# Minibinder variants against a bacterial DUF1285 domain-containing protein

Target sequence: MAEPSSPDRWGKIFLDKEGRWFHEGVEITHLRTLELFSRSVCRDADGGYWLQIGRERARIEVEDTPYMVREVSFHEAEVELKLNDGSSEILDPGTLWIGGGNVLYCNVKSEKLPARFLRPAYYQLVSQVEQDEDGYFLELGRKKFYLRDPSQDHALQPSLP

Starting binder: MKSYFEALFEYLDLFELAKSGNPDLEDEIIEFAKDMKDFADEMGSPELREEVLNRLEYLGEIIESEEFDEIIEELKERQ

Here is the predicted structure of the unmutated complex.
Amino acid sequence: MAEPSSPDRWGKIFLDKEGRWFHEGVEITHLRTLELFSRSVCRDADGGYWLQIGRERARIEVEDTPYMVREVSFHEAEVELKLNDGSSEILDPGTLWIGGGNVLYCNVKSEKLPARFLRPAYYQLVSQVEQDEDGYFLELGRKKFYLRDPSQDHALQPSLP
Amino acid sequence: MKSYFEALFEYLDLFELAKSGNPDLEDEIIEFAKDMKDFADEMGSPELREEVLNRLEYLGEIIESEEFDEIIEELKERQ
Repeated sequence: MAEPSSPDRWGKIFLDKEGRWFHEGVEITHLRTLELFSRSVCRDADGGYWLQIGRERARIEVEDTPYMVREVSFHEAEVELKLNDGSSEILDPGTLWIGGGNVLYCNVKSEKLPARFLRPAYYQLVSQVEQDEDGYFLELGRKKFYLRDPSQDHALQPSLP
Repeated sequence: MKSYFEALFEYLDLFELAKSGNPDLEDEIIEFAKDMKDFADEMGSPELREEVLNRLEYLGEIIESEEFDEIIEELKERQ
């Protein structure tokens, strides 16, 4: 049972910020393997990423986020996300934030895993984002959901430790 | 007993070499097919079995082997 924690057992498995997978520096182009890997990512308590397939797991390196938002659709007071693994889910607006270079992020998979918005999804969402003295926000169902900006997150932190 | 990741990465290596037109791989492809069939039979997953079949049939387009064809037929018969 000590063998599952060895990070180098299967060699280096790497996911770049554009959703490409590599094994030992060689890009994996086999489509069914790419789909399997993309939907098999999990994160351990220490923040490490793994592929979990059946009873087995392999450690991976992730450049930015394990998921990408490819498309955004607005439905009344909800936002639907299409992810790079082919699945769809409803955005939790409380997990939206802006990172460096105006990259939008959120959490997906029951808020467990980060996703970055690819360019088309970014523009779809930003078309509905507004700004006031407290920051950028998305209004859904008459509620304001401010996008977190770590450098300017004072509007959302009455007592953050 | 071969792990899933070991079998997967061995397949990906063979897949890339086969795409490059390397005909000297027949014995390695046959041995791989035997290992993948044993792995699929052990796991018992219909989804995994179908994945194994798809990968092996692609390799079968590259080599001509009665032994390989027999492995494919056995895999199809086991559901």

All structures and outcomes here came from computational prediction, and none was measured in an experiment.

## Helix 1 and the surface around target W10

The first variant was F5I+E51M. In the starting baseline, binder F5 lay against target W10, L51, I53, E56, R57 and A58, and binder E51 formed a salt bridge with target R32. Predicted affinity fell, and no reliable bound structure emerged. Losing the broad ring, the charge pair or both could have been responsible.

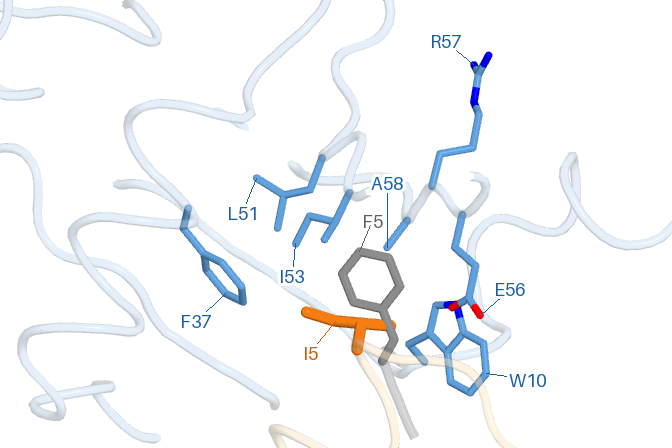
F5I near target W10, L51 and I53, with the old side chain gray, the new one orange and target residues blue. Throughout, dashed lines are the polar contacts of just the one model drawn; some don't hold up in repeat predictions, and the text doesn't count them.

F9Y+R55Q changed a ring that touched target W10, I13, H23 and F37, and an arginine hydrogen-bonded to target T33. The pair was predicted to be deleterious and left the binder's placement uncertain. A hydroxyl may have been hard to bury among those mostly nonpolar neighbors.

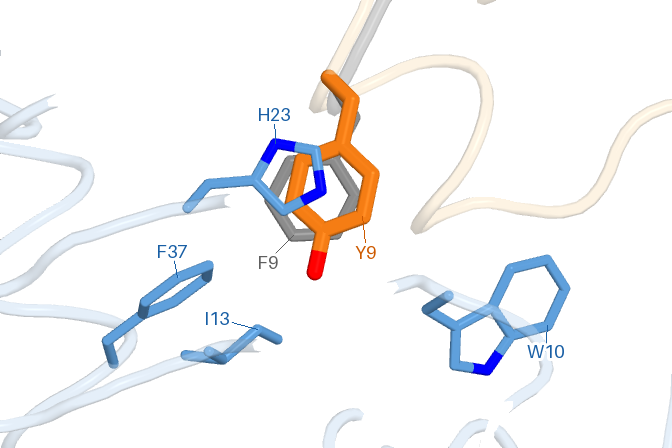
F9Y with target W10, I13, H23 and F37.

F5Q+R55Y replaced the ring beside target W10 and I53 along with the hydrogen-bond partner of target T33. Predicted binding was weaker, with no dependable pose. A polar amide probably covered the hydrophobic patch poorly.

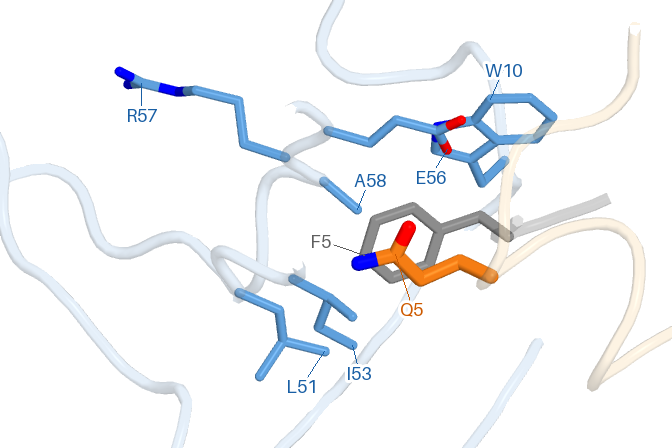
F5Q with target W10, L51, I53 and A58.

In E6N+F15N, the original residues rested on target W10 and H30, respectively. This variant was computed to be unfavorable and could not be placed reliably. Both asparagines were smaller and may have covered less of the target's rings.

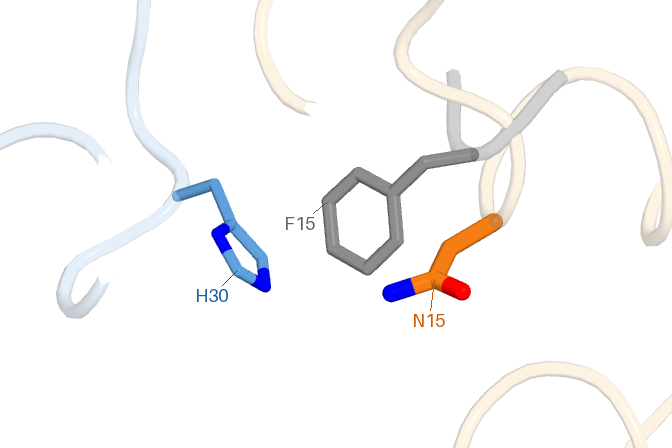
F15N beside target H30.

E6W+F9S altered two neighbors of target W10, the second of which also reached I13, H23 and F37. Predicted affinity dropped, and the binding mode was unresolved. Serine probably left a gap that a tryptophan one turn away could not fill.

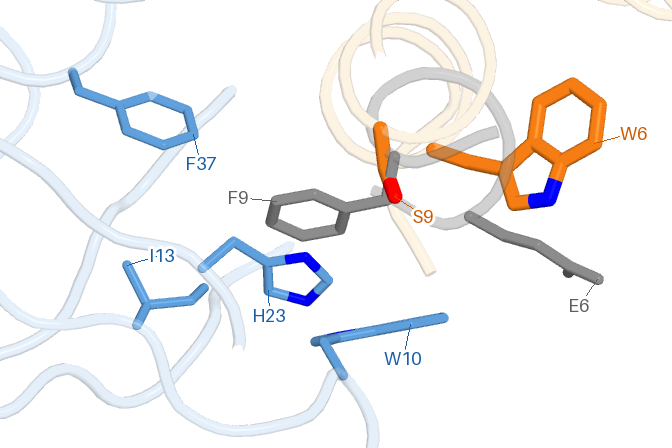
F9S and E6W with target W10, I13, H23 and F37.

L12A+M43F changed a leucine nestled against target I28, H30 and T33, and a helix 2 methionine that grazed target R55. The swaps were predicted to weaken binding and gave no trustworthy complex. Alanine may have been too short to fill the leucine's space.

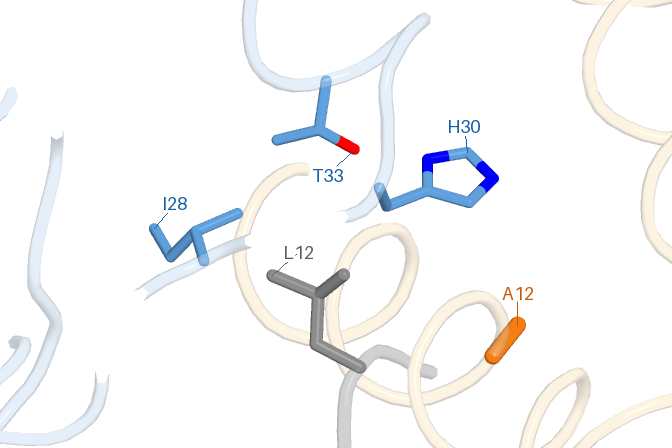
L12A with target I28, H30 and T33.

F5Y+E51K revisited the ring on the target's W10 patch and the acid paired with target R32. It was predicted to be deleterious, again without a settled pose. The hydroxyl may have fitted poorly, or lysine may have repelled R32. The starting design remained the baseline.

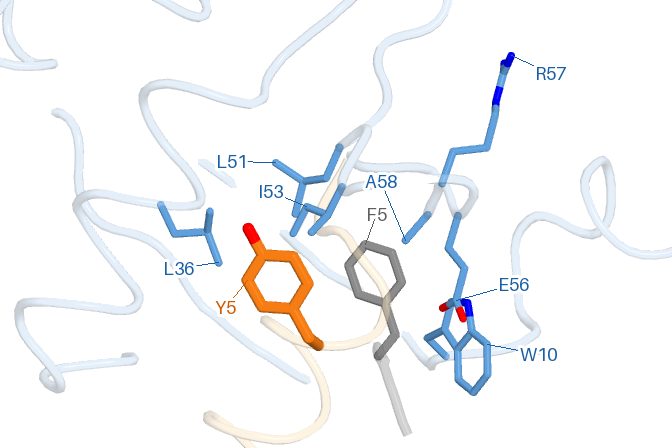
F5Y with target W10, L51, I53 and E56.

## The surface around target H30 and R32

F39L+Y58D changed residues in helices 2 and 3, neither of which consistently touched the target. Predicted affinity rose sharply, and this variant became the baseline. Binder D58 hydrogen-bonded to target H30 and lay against R32 in a salt bridge, while binder E16 gained a hydrogen bond to target T29. Charge complementarity at D58 was the likeliest cause, although L39, still without a steady target contact, could have contributed through the fold.

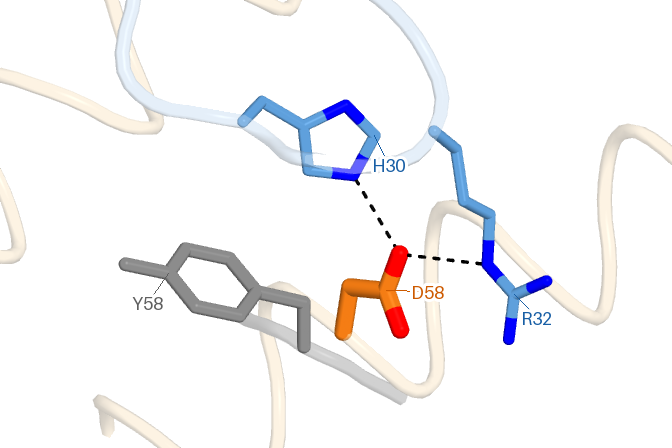
Y58D with target H30 and R32.

L8F+R55S replaced a leucine touching target T33 and F37, and an arginine that now lay on target H30 as well as bonding to T33. Predicted binding was weaker. Binder F8 met target L36 instead, S55 only brushed target H30 and R32, and the bond from binder E16 to target T29 disappeared. A new salt bridge from binder E51 to target R39 apparently did not offset the disturbed fit.

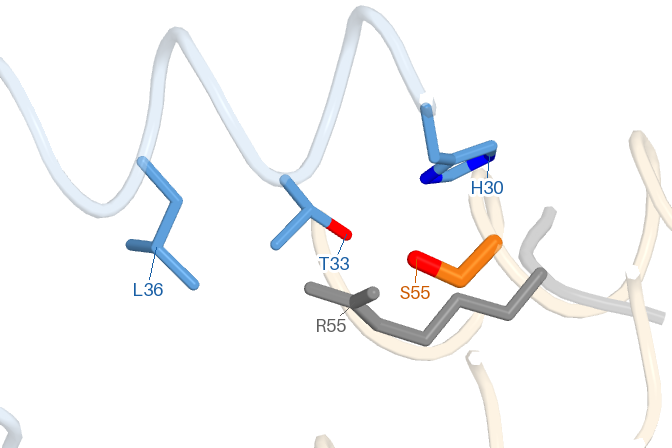
R55S with target H30, T33 and L36.

S3K+F15D put charges where the binder had touched target W10 and H30, respectively. The result was computed to be strongly unfavorable, and no credible pose was found. Charged groups may have been costly to desolvate against these rings.

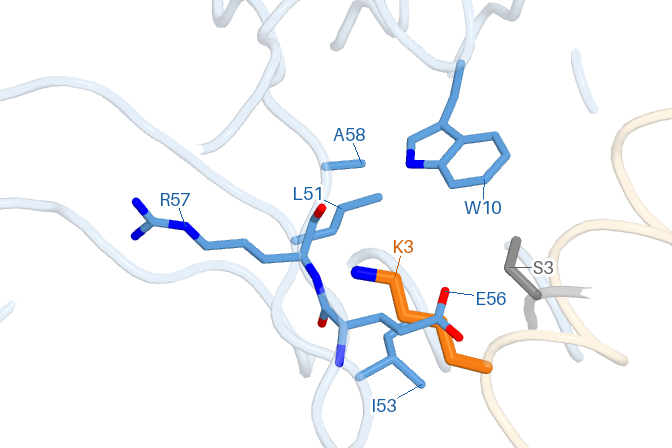
S3K with target W10, I53 and E56.

Y11T+D58S changed two hydrogen-bond partners of target H30: Y11 also lay against its ring, and D58 paired with target R32. Predicted affinity fell steeply, leaving the complex ill defined. The small replacements offered neither an aromatic face nor a negative charge, and either loss could have mattered.

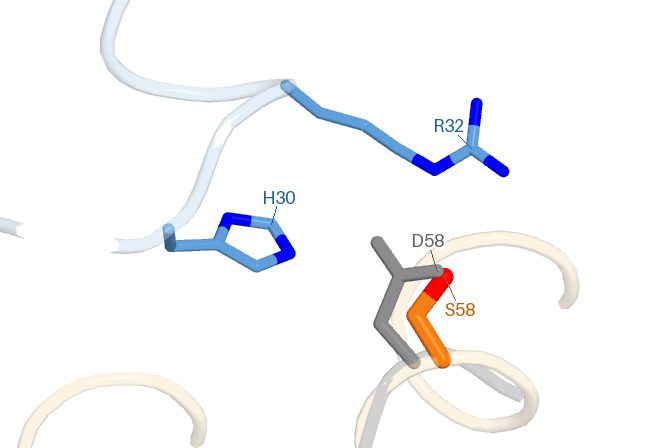
D58S with target H30 and R32.

S3L+Y11R enlarged the serine beside target W10 and replaced the tyrosine on target H30. Predicted binding was much weaker, with no reliable placement. Position 3 may have had little room, or arginine may have stood in poorly for a ring.

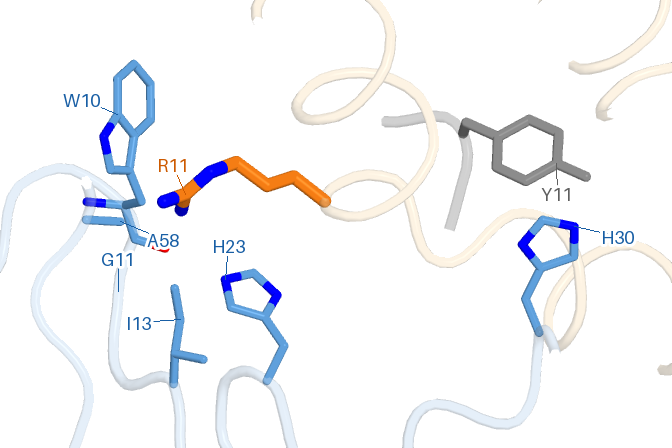
Y11R with target W10, I13, H23 and H30.

L12M+F15K altered two hydrophobic contacts with target H30, where L12 also reached target I28 and T33. The pair was predicted to be highly deleterious, and the pose was uncertain. Flexible side chains, one of them charged, probably enclosed the histidine less well. The F39L+Y58D design stayed the baseline.

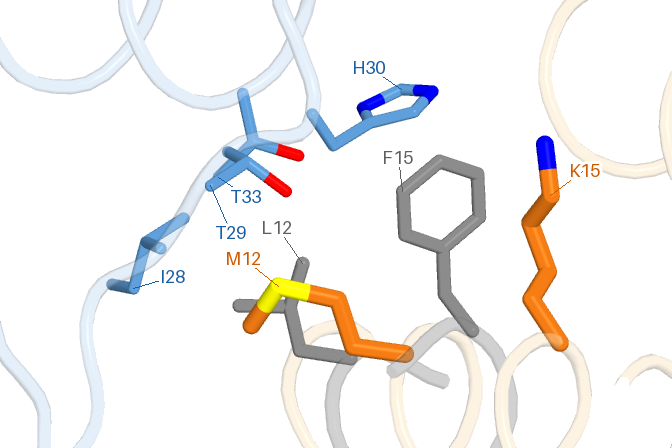
L12M and F15K with target I28, T29, H30 and T33.

## The binder's periphery and the two contact helices

M1Q+M43W replaced the N-terminal residue and a helix 2 residue, both lacking steady target contacts in this baseline. It was predicted to strengthen binding and was carried forward. Neither new residue engaged the target, and binder Y4 lost its contact with target L36, as did binder R55 with target H30 and T33. The contacts did not explain the gain.

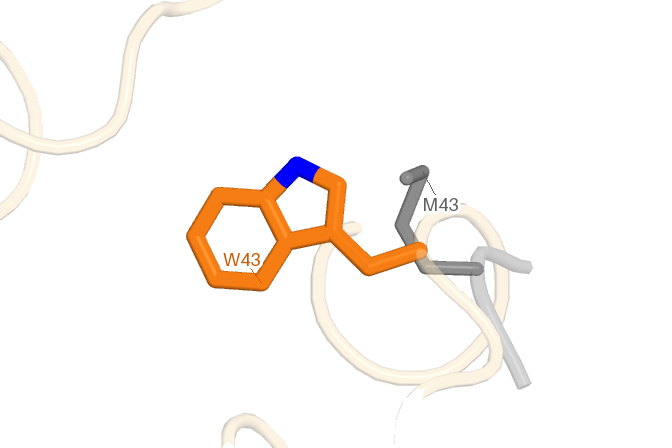
M43W, with no target residue near enough to be drawn.

F5G+F15Y changed the residue on target H30 and the ring on the target's W10 patch, whose backbone also bonded to target E56. Predicted affinity declined. Binder G5 kept only the backbone bond, Y15 stayed on H30, and L12 lost target I28. New contacts from binder E6, W43 and L48 to target R9, R55 and I53, respectively, apparently could not make up for the missing ring.

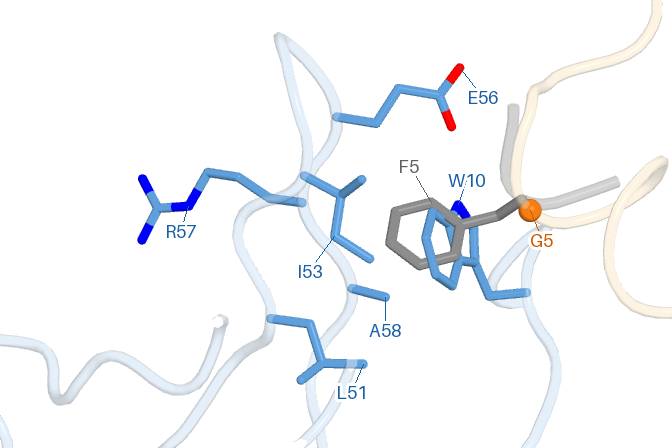
F5G with target W10, L51, I53 and E56.

F5L+E51L replaced that same ring and a glutamate that by now only grazed target L36. The variant was computed to be very unfavorable and yielded no dependable structure. With no salt bridge at stake, F5L was the likelier cause, suggesting that hydrophobicity alone could not replace phenylalanine's shape.

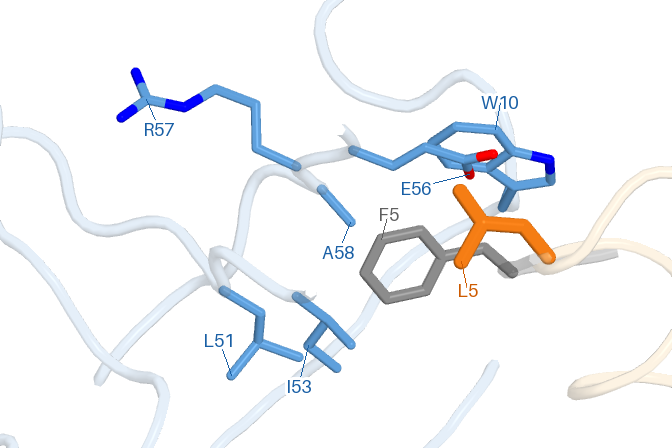
F5L with target W10, L51, I53 and A58.

Y11F+E51D removed the hydroxyl from a tyrosine that bonded to and rested on target H30, and shortened the acid near target L36. The pair was predicted to be beneficial and became the baseline. Binder F11 stayed against H30 without the hydrogen bond, D51 remained marginal, and binder R55 regained its bond to target T33. The ring thus seemed more useful than the hydroxyl, although neither swap was tested alone.

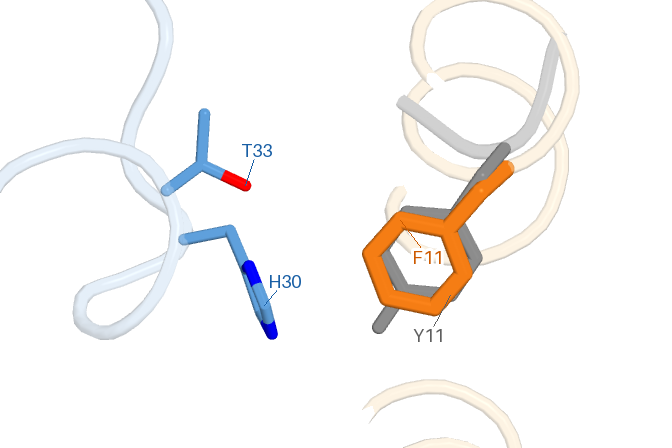
Y11F with target H30 and T33.

D38N+N54G changed a helix 2 acid with no steady target contact and an asparagine lying against target R32. Predicted binding was stronger, and both swaps were kept. The backbone of binder G54 hydrogen-bonded to R32, perhaps because removing the side chain let the arginine approach. Binder N38 still had no steady contact, but an indirect contribution was possible.

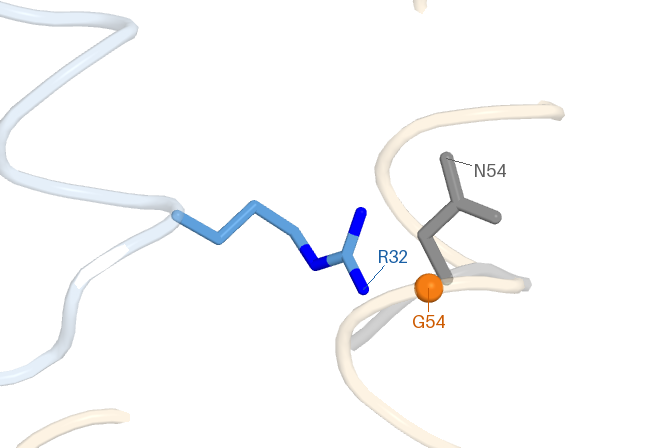
N54G beside target R32.

Y4F+R55M changed a tyrosine that touched target L36 and I53 and bonded through its backbone to target E56, together with the arginine bonded to target T33. It was predicted to be neutral, so the baseline stood. Binder F4 preserved all the tyrosine's contacts, whereas M55 only skimmed the target. Added contacts from binder L8 to target T33 and a salt bridge from binder D51 to target R39 may have balanced the lost hydrogen bond.

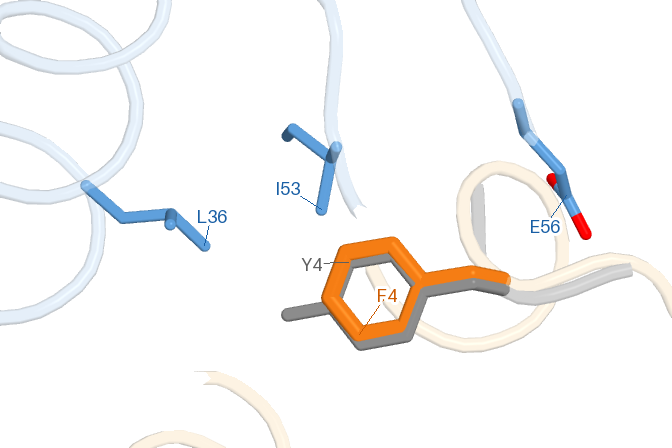
Y4F with target L36, I53 and E56.

## The resulting interface

The best design carried M1Q+Y11F+D38N+F39L+M43W+E51D+N54G+Y58D. Its interface was modelled with confidence, and its predicted binding was far stronger than that of the starting binder.

Final binder: QKSYFEALFEFLDLFELAKSGNPDLEDEIIEFAKDMKNLADEWGSPELREDVLGRLEDLGEIIESEEFDEIIEELKERQ

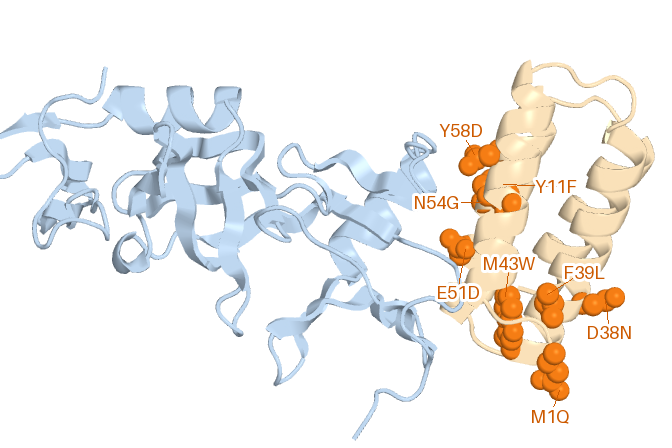
The final complex, with the target pale blue, the binder pale orange and side chains that differ from the start as orange spheres.

The predictions favored a hydrophobic face on helix 1, although every swap was tested in a pair. Binder F5 covered target W10 and the strand residues around I53, and F9 met target W10, I13, H23 and F37. Every variant that replaced either phenylalanine lowered predicted affinity, even with tyrosine. Binder L8 on target F37, L12 on target I28, H30 and T33, and F15 on H30 were also best retained. Positions 4 and 11 accommodated aromatic rings without a hydroxyl.

On helix 3, the predictions favored aspartate at 58, facing target H30 and R32, and glycine at 54, whose backbone bonded to R32. Binder R55 supplied a hydrogen bond to target T33 that appeared dispensable in one pairing. The changes to avoid, by these predictions, were shrinking the hydrophobic anchors, placing charges at positions 11 or 15, enlarging S3 beside target W10, and removing the acid at 58.